# Swapping side chains on a minibinder against RidA

The target was the enamine deaminase RidA (YjgF/YER057c/UK114 family) from Actinomycetota.

Target sequence: MSDWVSFRPPGTPHPFALAIASDQAVFVSGLSGHDPETGELPDDIPAQARQAMLNLKASLEASGSSLDEIVWFHPYVTKREYALEMDEVIKEFIGEIPPASGALVICDLAFPGMRLEFEAVAVKGARRVAHPANG

Starting minibinder: SEDDKVTLDDLNAAIRRAYEAAARKAGGDRELLGELSIRVSYVALGAMSHFRDGRRRRAIELLERAV

Predicted complex (target, then binder):
């Protein structure tokens, strides 16, 4: 039985962790595109999506994992029309062999200006490979 | 080096102080507290990355400026 390390920054007022991890897997709470140097949120979709992927990468690496080990990924957006631009950025980071995902969720998000949020599950040691039928 | 003198306890204390500063600045305004607290959370994520990479003083500086 493995311990699951719950990372919740000391003093946070929120009742949830940024991530929880074991030697087997990492579950990352939804991450937005806030800049980790300034705490500010960029104005446009490509910038928010890129920073959200960088924040996800940082959280996974801090937990002993990586973007390459993501097996499940779920984007949330505030408007349907953000999906195409967002997807191009996600593909840049995830590459050609995608993880599984839930359906795109269109919803309000926690703070003004937030247009998207990403959550993910990584399995340590996982490697995404193409199904032979994909060509 | 000067970075080596910064401990994990120092990092955790700086994170806690940043959240406390956010609460003081919010002054009971619940929406402002939420906005400042989320800013601190992302700066903490960035600070942890700097700390892990050996830039421990930089991590503290970011937290001190978060709010």
């Amino acid at each position: 039985m493995s311990d699951w390390v719950s990372f919740r920054p000391p003093g946070t007022p929120h009742p949830f962790a940024l991530a929880i991890a074991s030697d087997q897997a990492v579950f990352v709470s939804g991450l937005s595109g806030h800049d980790p140097e300034t705490g500010e949120l960029p104005d446009d979709i490509p910038a928010q999506a890129r920073q959200a992927m960088l924040n996800l990468k940082a959280s996974l690496e801090a937990s002993g994992s990586s973007l390459d080990e993501i097996v499940w990924f779920h984007p949330y957006v505030t408007k349907r029309e953000y999906a195409l631009e967002m997807d191009e950025v996600i593909k840049e980071f995830i590459g050609e062999i995608p993880p599984a995902s839930g359906a795109l969720v269109i919803c309000d998000l926690a703070f003004p200006g937030m247009r998207l949020e990403f959550e993910a599950v990584a399995v340590k040691g996982a490697r995404r490979v193409a199904h032979p039928a994909n060509g | 080096s000067e970075d080596d003198k910064v401990t994990l306890d120092d990092l955790n204390a700086a994170i806690r102080r940043a959240y406390e500063a956010a609460a003081r600045k919010a002054g009971g305004d619940r929406e402002l507290l939420g906005e400042l607290s989320i800013r601190v959370s992302y700066v903490a994520l960035g600070a942890m990355s700097h700390f892990r990479d050996g830039r421990r003083r930089r991590a503290i500086e970011l937290l001190e400026r978060a709010v």

All structures and outcomes here were computed predictions, untested by experiment.

## 1. Tyr19→Arg and Val43→Gln

My read on Tyr19→Arg with Val43→Gln: probably no real difference in affinity. On binder helix 1, Tyr19 had lain along the target's Pro9–Pro13 loop. Arginine gave up that loop's Pro9 and Pro13 but hydrogen-bonded to its Pro10 backbone and Thr12. On helix 2, glutamine reached the backbone of target Glu37 and Thr38, which valine had only grazed. New hydrogen bonds may have offset lost packing. Neither swap was kept.

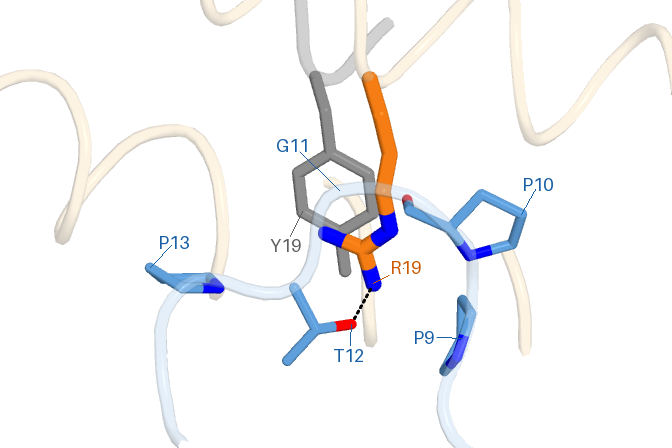
Tyr19→Arg beside target Pro9 to Pro13, with the old side chain gray, the new one orange and target residues blue. Only one of the repeated predictions is pictured each time, with dashes for its possible hydrogen bonds; the text goes by what most predictions agree on, which may be fewer bonds.

## 2. Glu35→Val and Tyr42→Leu

Adding Glu35→Val and Tyr42→Leu was predicted to make binding far weaker. On binder helix 2, Glu35 had rested against target Phe111, while Tyr42 had nestled among target Leu31, Ser32, His34 and Asn55, hydrogen-bonding to Ser32's backbone and side chain. Leucine has neither the ring nor the hydroxyl, a plausible cause. The mutant could not be placed reliably on the target and was dropped.

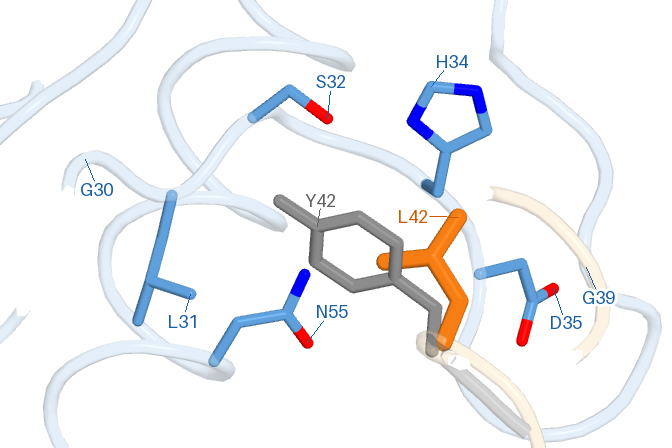
Tyr42→Leu, laid onto the earlier design's pose, near target Leu31, Ser32, His34 and Asn55.

## 3. Ile15→Met and Leu33→Tyr

With Ile15→Met and Leu33→Tyr, predicted engagement of the target intensified. Methionine on binder helix 1 kept isoleucine's contacts with target Pro9 and Pro10. On helix 2, Leu33 had lacked a steady partner, whereas tyrosine reached target Pro13. Binder Tyr19 also picked up target Pro10, and binder Ala44 met target Pro9. Aromatic rings stack well on proline, so fuller coverage of this loop may explain the gain. This mutant became the running best.

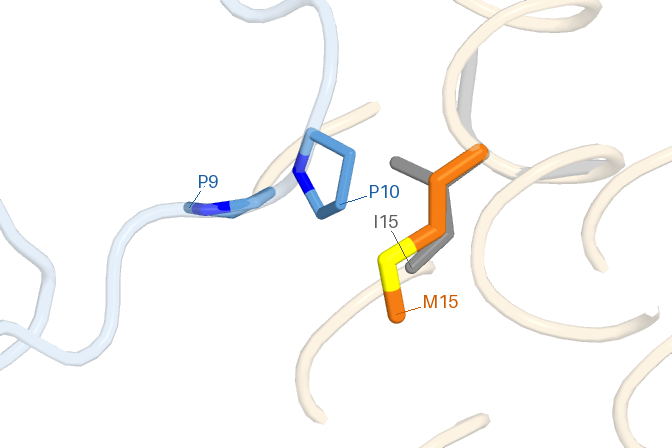
Ile15→Met beside target Pro9 and Pro10.

## 4. Leu45→Phe and Leu62→Trp

For Leu45→Phe with Leu62→Trp, predicted affinity fell far below the running best. Leu45, on binder helix 2, had fitted against target Leu18 and the helical Asn55, Ala58 and Ser59. Phenylalanine left Asn55 and Ala58 for target Phe7, Ala19 and Ala62. On helix 3, tryptophan hardly reached target Glu37, leucine's former partner, and binder His50 and Arg58 lost their hydrogen bond and salt bridge to that glutamate. The added bulk may have unseated the binder. Both swaps were discarded.

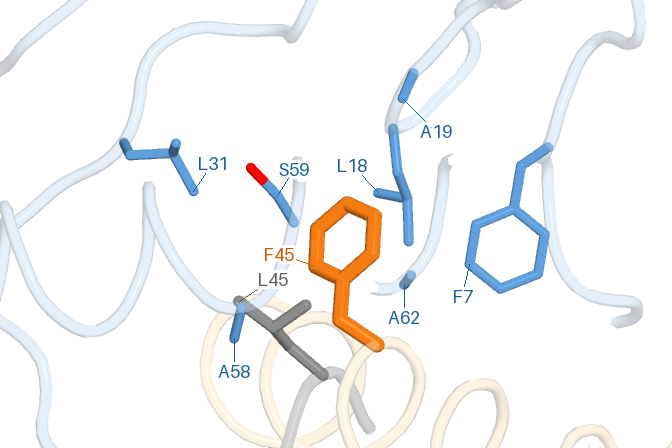
Leu45→Phe among target Phe7, Leu18, Ala58, Ser59 and Ala62.

## 5. Tyr19→Ser and Tyr42→Phe

I read Tyr19→Ser with Tyr42→Phe as a probable large loss in affinity. Serine hydrogen-bonded to the target's Pro10 backbone and touched its Gly11, but was too short to cover the loop as tyrosine had. Binder Phe42 kept the ring's packing without the hydrogen bonds to target Ser32. The lost loop coverage was a plausible cause, though this mutant could not separate the swaps. Neither was kept.

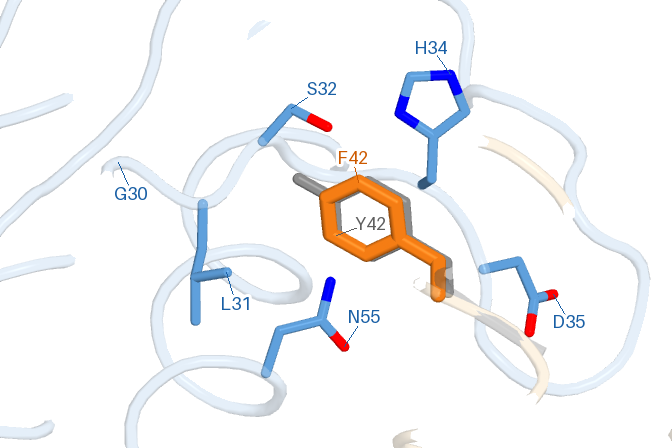
Tyr42→Phe near target Leu31, Ser32, His34 and Asn55.

## 6. Ile38→Ser and Arg39→His

Putting Ile38→Ser and Arg39→His into binder helix 2 was expected to weaken binding. Isoleucine had touched target His14 and Phe111, and serine retained only Phe111. Histidine added backbone hydrogen bonds at target Thr38 and Gly39, where arginine had simply leaned on Gly39. These contacts did not clearly explain the decline, and the mutant was set aside.

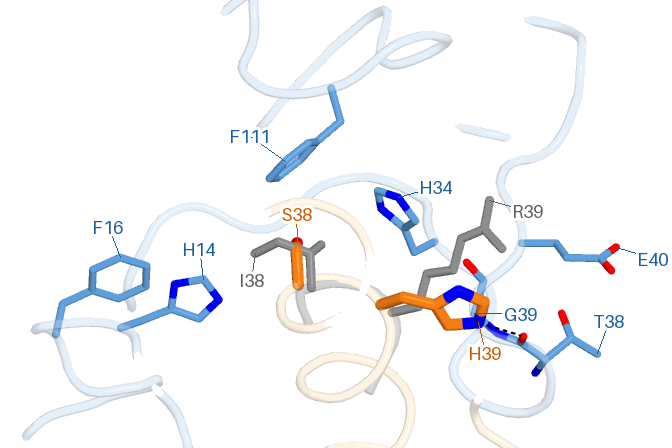
Ile38→Ser and Arg39→His near target His14, Thr38, Gly39 and Phe111.

## 7. Arg39→Lys and Leu45→Glu

Modelled engagement by the Arg39→Lys, Leu45→Glu mutant waned. Lysine stayed on target Gly39 and added a salt bridge to target Glu40. Glutamate hydrogen-bonded to target Ser59 but lost leucine's packing on target Asn55 and Ala58. Pressing a charge against target Leu18 may have cost more in shed water than the new bonds repaid. The running best stood.

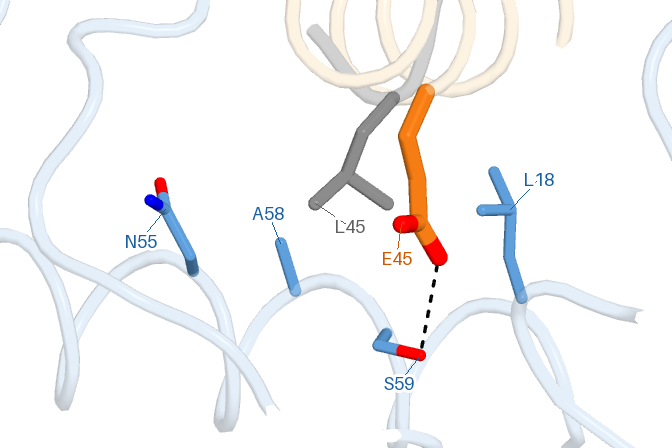
Leu45→Glu among target Leu18, Asn55, Ala58 and Ser59.

## 8. Ile38→Phe and Leu62→Lys

With Ile38→Phe and Leu62→Lys, computed affinity roughly matched the running best. Binder Phe38 kept target Phe111, reached target His34 and Met114, and traded packing on target His14 for a hydrogen bond involving the backbone. Lysine replaced leucine's packing on target Glu37 with a salt bridge. Both sites seemed to accept different chemistry, but neither swap was carried forward.

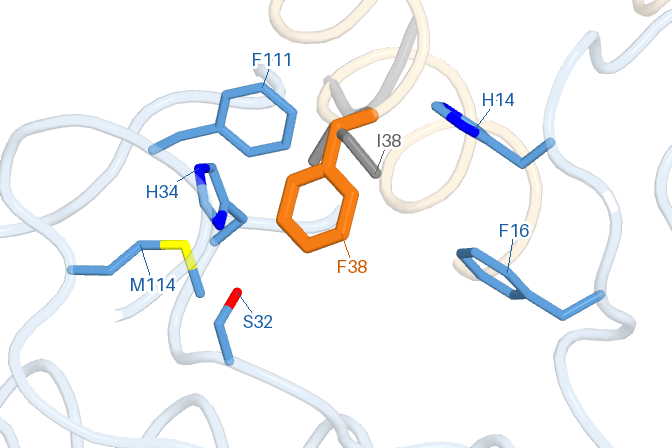
Ile38→Phe among target His14, His34, Phe111 and Met114.

## 9. Met15→Arg and Tyr42→Phe

My read on Met15→Arg with Tyr42→Phe was a likely steep drop in affinity. Arginine only brushed target Pro9 and Pro10, where methionine had packed, and binder Ala44 lost Pro9 too. Binder Phe42 again kept its packing without bonding to target Ser32. A charged side chain was probably a poor partner for the nonpolar proline rings, although its effect was not isolated. The mutant was dropped.

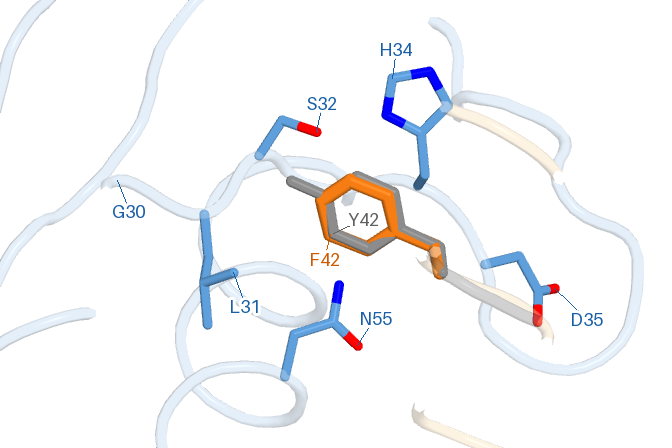
Tyr42→Phe beside target Leu31, Ser32, His34 and Asn55.

## 10. Tyr19→Arg and Ser37→Asp

Introducing Tyr19→Arg and Ser37→Asp was predicted to loosen binding greatly. Arginine touched only Gly11 and Thr12 of the target loop, without the hydrogen bonds it had made in mutant 1. Aspartate, on binder helix 2, hydrogen-bonded to target His14 but lost serine's contact with target Pro13. Binder Ala44 also left target Pro9, so uncovered prolines may have been the problem. Neither swap was kept.

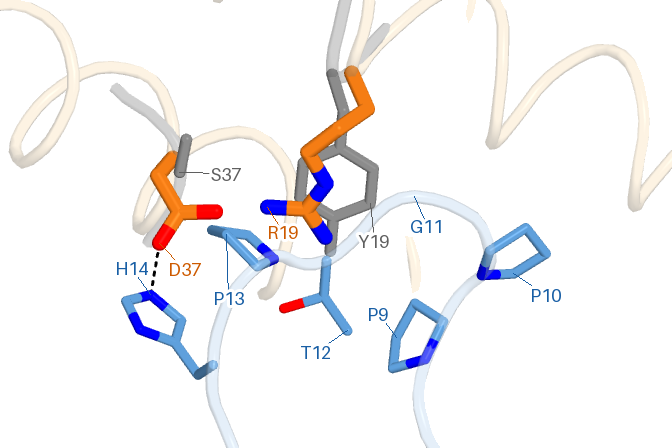
Tyr19→Arg and Ser37→Asp along target Pro9 to His14.

## 11. Met15→Ile and Ile38→Tyr

Under Met15→Ile and Ile38→Tyr, predicted engagement persisted about unchanged. The restored isoleucine covered target Pro9 and Pro10 as methionine had. Binder Tyr38 behaved like the earlier phenylalanine, meeting target His14, His34, Phe111 and Met114. This hinted, without proving it, that binder Tyr33 had supplied much of mutant 3's gain. The running best was retained.

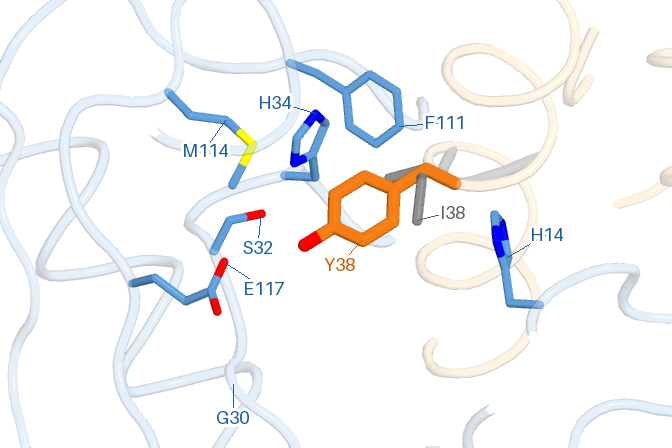
Ile38→Tyr among target His14, His34, Phe111 and Met114.

## 12. Gly34→Gln and Ser41→Asn

For Gly34→Gln with Ser41→Asn, expected affinity stayed level with the running best. Both original residues, on binder helix 2, had only skimmed the target near its His14. Glutamine remained marginal, while asparagine hydrogen-bonded to that histidine and touched target Leu18. Such a bond may merely have replaced one to water. Both swaps were left behind.

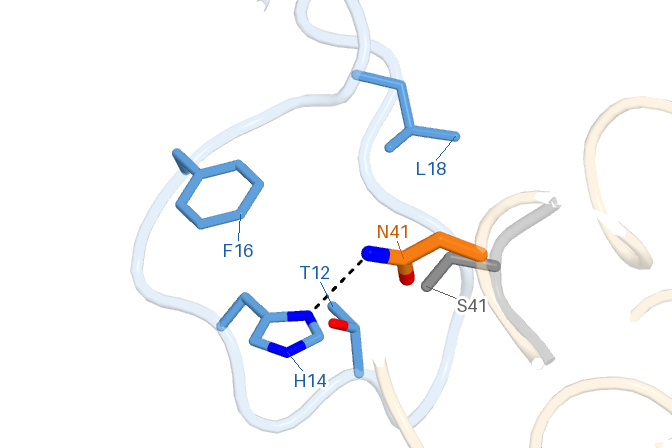
Ser41→Asn near target Thr12, His14, Phe16 and Leu18.

## 13. Gly34→Met and Ile38→Asn

I read Gly34→Met with Ile38→Asn as a probable gain in affinity. Where glycine had offered almost nothing, methionine packed on target Pro13 and His14, with a backbone hydrogen bond at His14. Asparagine kept target Phe111 but gave up isoleucine's contact with His14. Methionine may have filled a gap while steadying the helix better than glycine, though neither swap was tested alone. This mutant became the running best.

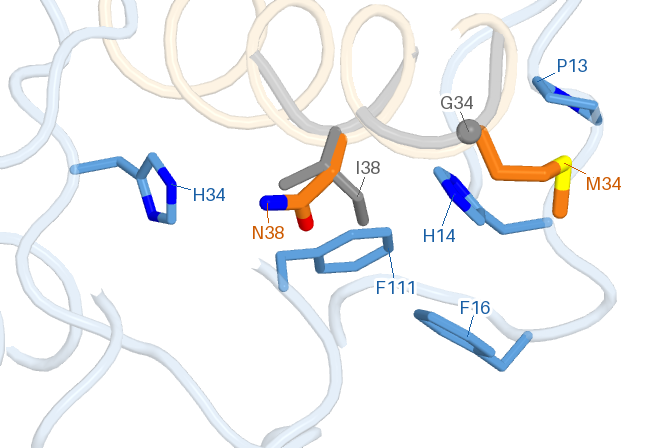
Gly34→Met and Ile38→Asn near target Pro13, His14 and Phe111.

## 14. Glu20→Arg and Ala23→Lys

Adding Glu20→Arg and Ala23→Lys was expected to leave binding much the same. Neither position on binder helix 1 held a steady target contact before or after, so the added positive charge apparently found no partner. The swaps were not adopted.

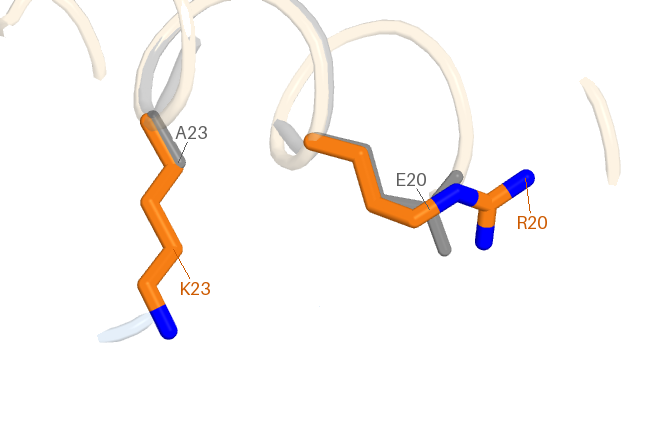
Glu20→Arg and Ala23→Lys, with no target residue close enough to draw.

## 15. Met48→Ile and Arg52→Gln

Computed engagement by the Met48→Ile, Arg52→Gln mutant held roughly steady. On binder helix 2, methionine had grazed target Leu18, and isoleucine grazed target Ala62 instead. Glutamine settled against that alanine, which arginine had scarcely reached. These positions seemed too peripheral to matter much, and the running best stayed.

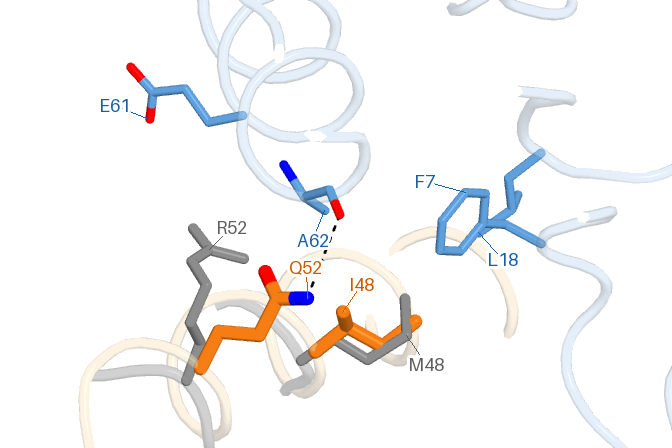
Met48→Ile and Arg52→Gln near target Phe7, Leu18, Glu61 and Ala62.

## 16. Tyr42→Phe and Ala66→Gly

With Tyr42→Phe and Ala66→Gly, predicted affinity was on a par with the running best. Phenylalanine again preserved the packing and lost the bonds to target Ser32. Position 66, on binder helix 3, remained at the fringe of target Thr38, while binder Arg65 gained a hydrogen bond to the target's Glu37 backbone. The hydroxyl thus looked dispensable here, pointing suspicion in mutants 5 and 9 toward their helix 1 swaps. This pair was not kept.

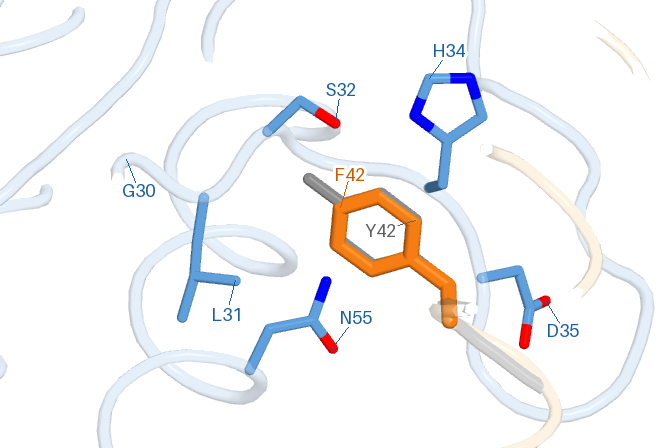
Tyr42→Phe among target Leu31, Ser32, His34 and Asn55.

## 17. Tyr19→Met and Gly46→Asp

My read on Tyr19→Met with Gly46→Asp: probably a large loss in affinity. Methionine held target Gly11 and Thr12 but none of the loop's prolines. Aspartate, replacing a barely engaged glycine on binder helix 2, touched target Pro36 and brought its negative charge close to target Glu37. Binder Met34 also lost its hydrogen bond to target His14. Repulsion and thinner packing may both have contributed. The mutant was discarded.

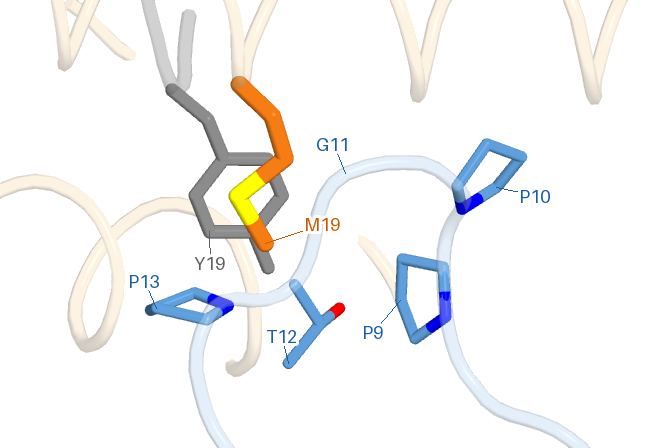
Tyr19→Met beside target Pro9 to Pro13.

## 18. Tyr19→Arg and Arg39→Pro

Making Tyr19→Arg and Arg39→Pro was predicted to weaken binding sharply. Binder Arg19 hydrogen-bonded to target Thr12 but abandoned target Pro9 and Pro10. Proline touched target His34 as well as Gly39, yet binder Met34 lost its bond to target His14 and binder Glu35 left target Phe111. Proline interrupts helical hydrogen bonding and may have distorted helix 2, compounding the lost loop coverage. Neither swap was retained.

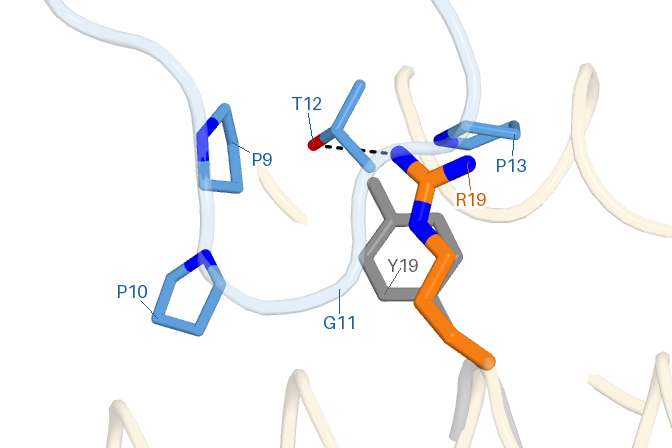
Tyr19→Arg alongside target Pro9 to Pro13.

## 19. Tyr42→Thr and Ala44→Trp

With Tyr42→Thr and Ala44→Trp, predicted engagement diminished. Threonine touched target His34 and Pro36 but lost target Leu31, Ser32 and Asn55. Tryptophan spread from alanine's partner, target Pro9, across target Phe7, Arg8, Pro10 and Leu18, while binder Arg16 and Tyr19 lost target Pro10 and Pro9, respectively. The new ring may have crowded helix 1 without making up for the missing one. The mutant was set aside.

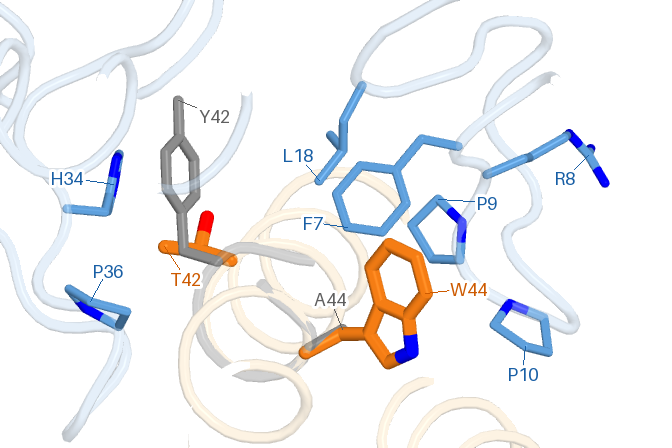
Tyr42→Thr and Ala44→Trp near target Phe7, Pro9, Pro10, Leu18, His34 and Pro36.

## What this target wants from a binder

The overall best was mutant 13, carrying Ile15→Met, Leu33→Tyr, Gly34→Met and Ile38→Asn. Its interface was modelled with confidence, and it was predicted to bind far better than the starting design.

Final sequence: SEDDKVTLDDLNAAMRRAYEAAARKAGGDRELYMELSNRVSYVALGAMSHFRDGRRRRAIELLERAV

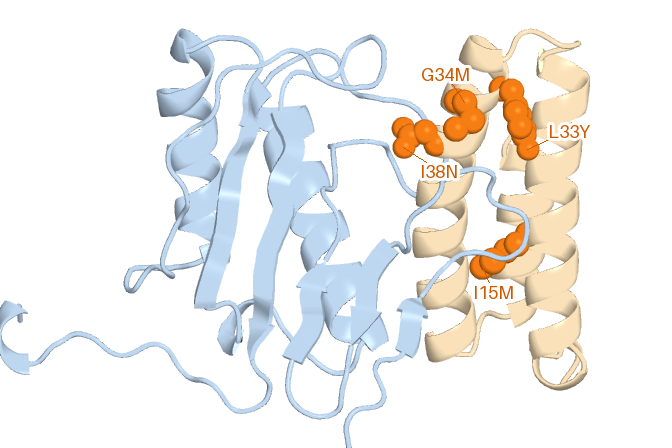
The final complex, with the target pale blue, the binder pale orange and side chains that differ from the start as orange spheres.

Although swaps always came in pairs, the predictions favored broad, largely nonpolar coverage of the target's Pro9–His14 loop: methionine or isoleucine at binder position 15, tyrosines at 19 and 33, and methionine at 34. Replacing binder Tyr19 broke even only once, alongside new hydrogen bonds.

They also favored an aromatic ring at binder position 42, with its hydroxyl apparently optional, and leucine at 45 against the target helix. Target Glu37 was well served by binder His50 and Arg58, with leucine or lysine at 62. Binder position 38 accepted varied side chains against target Phe111.

The features to avoid, judging from mutants predicted to bind more weakly, were charge at binder position 15 or 45, extra bulk at 44, 45 or 62, a nonaromatic residue at 42, an acid near target Glu37, and proline within helix 2.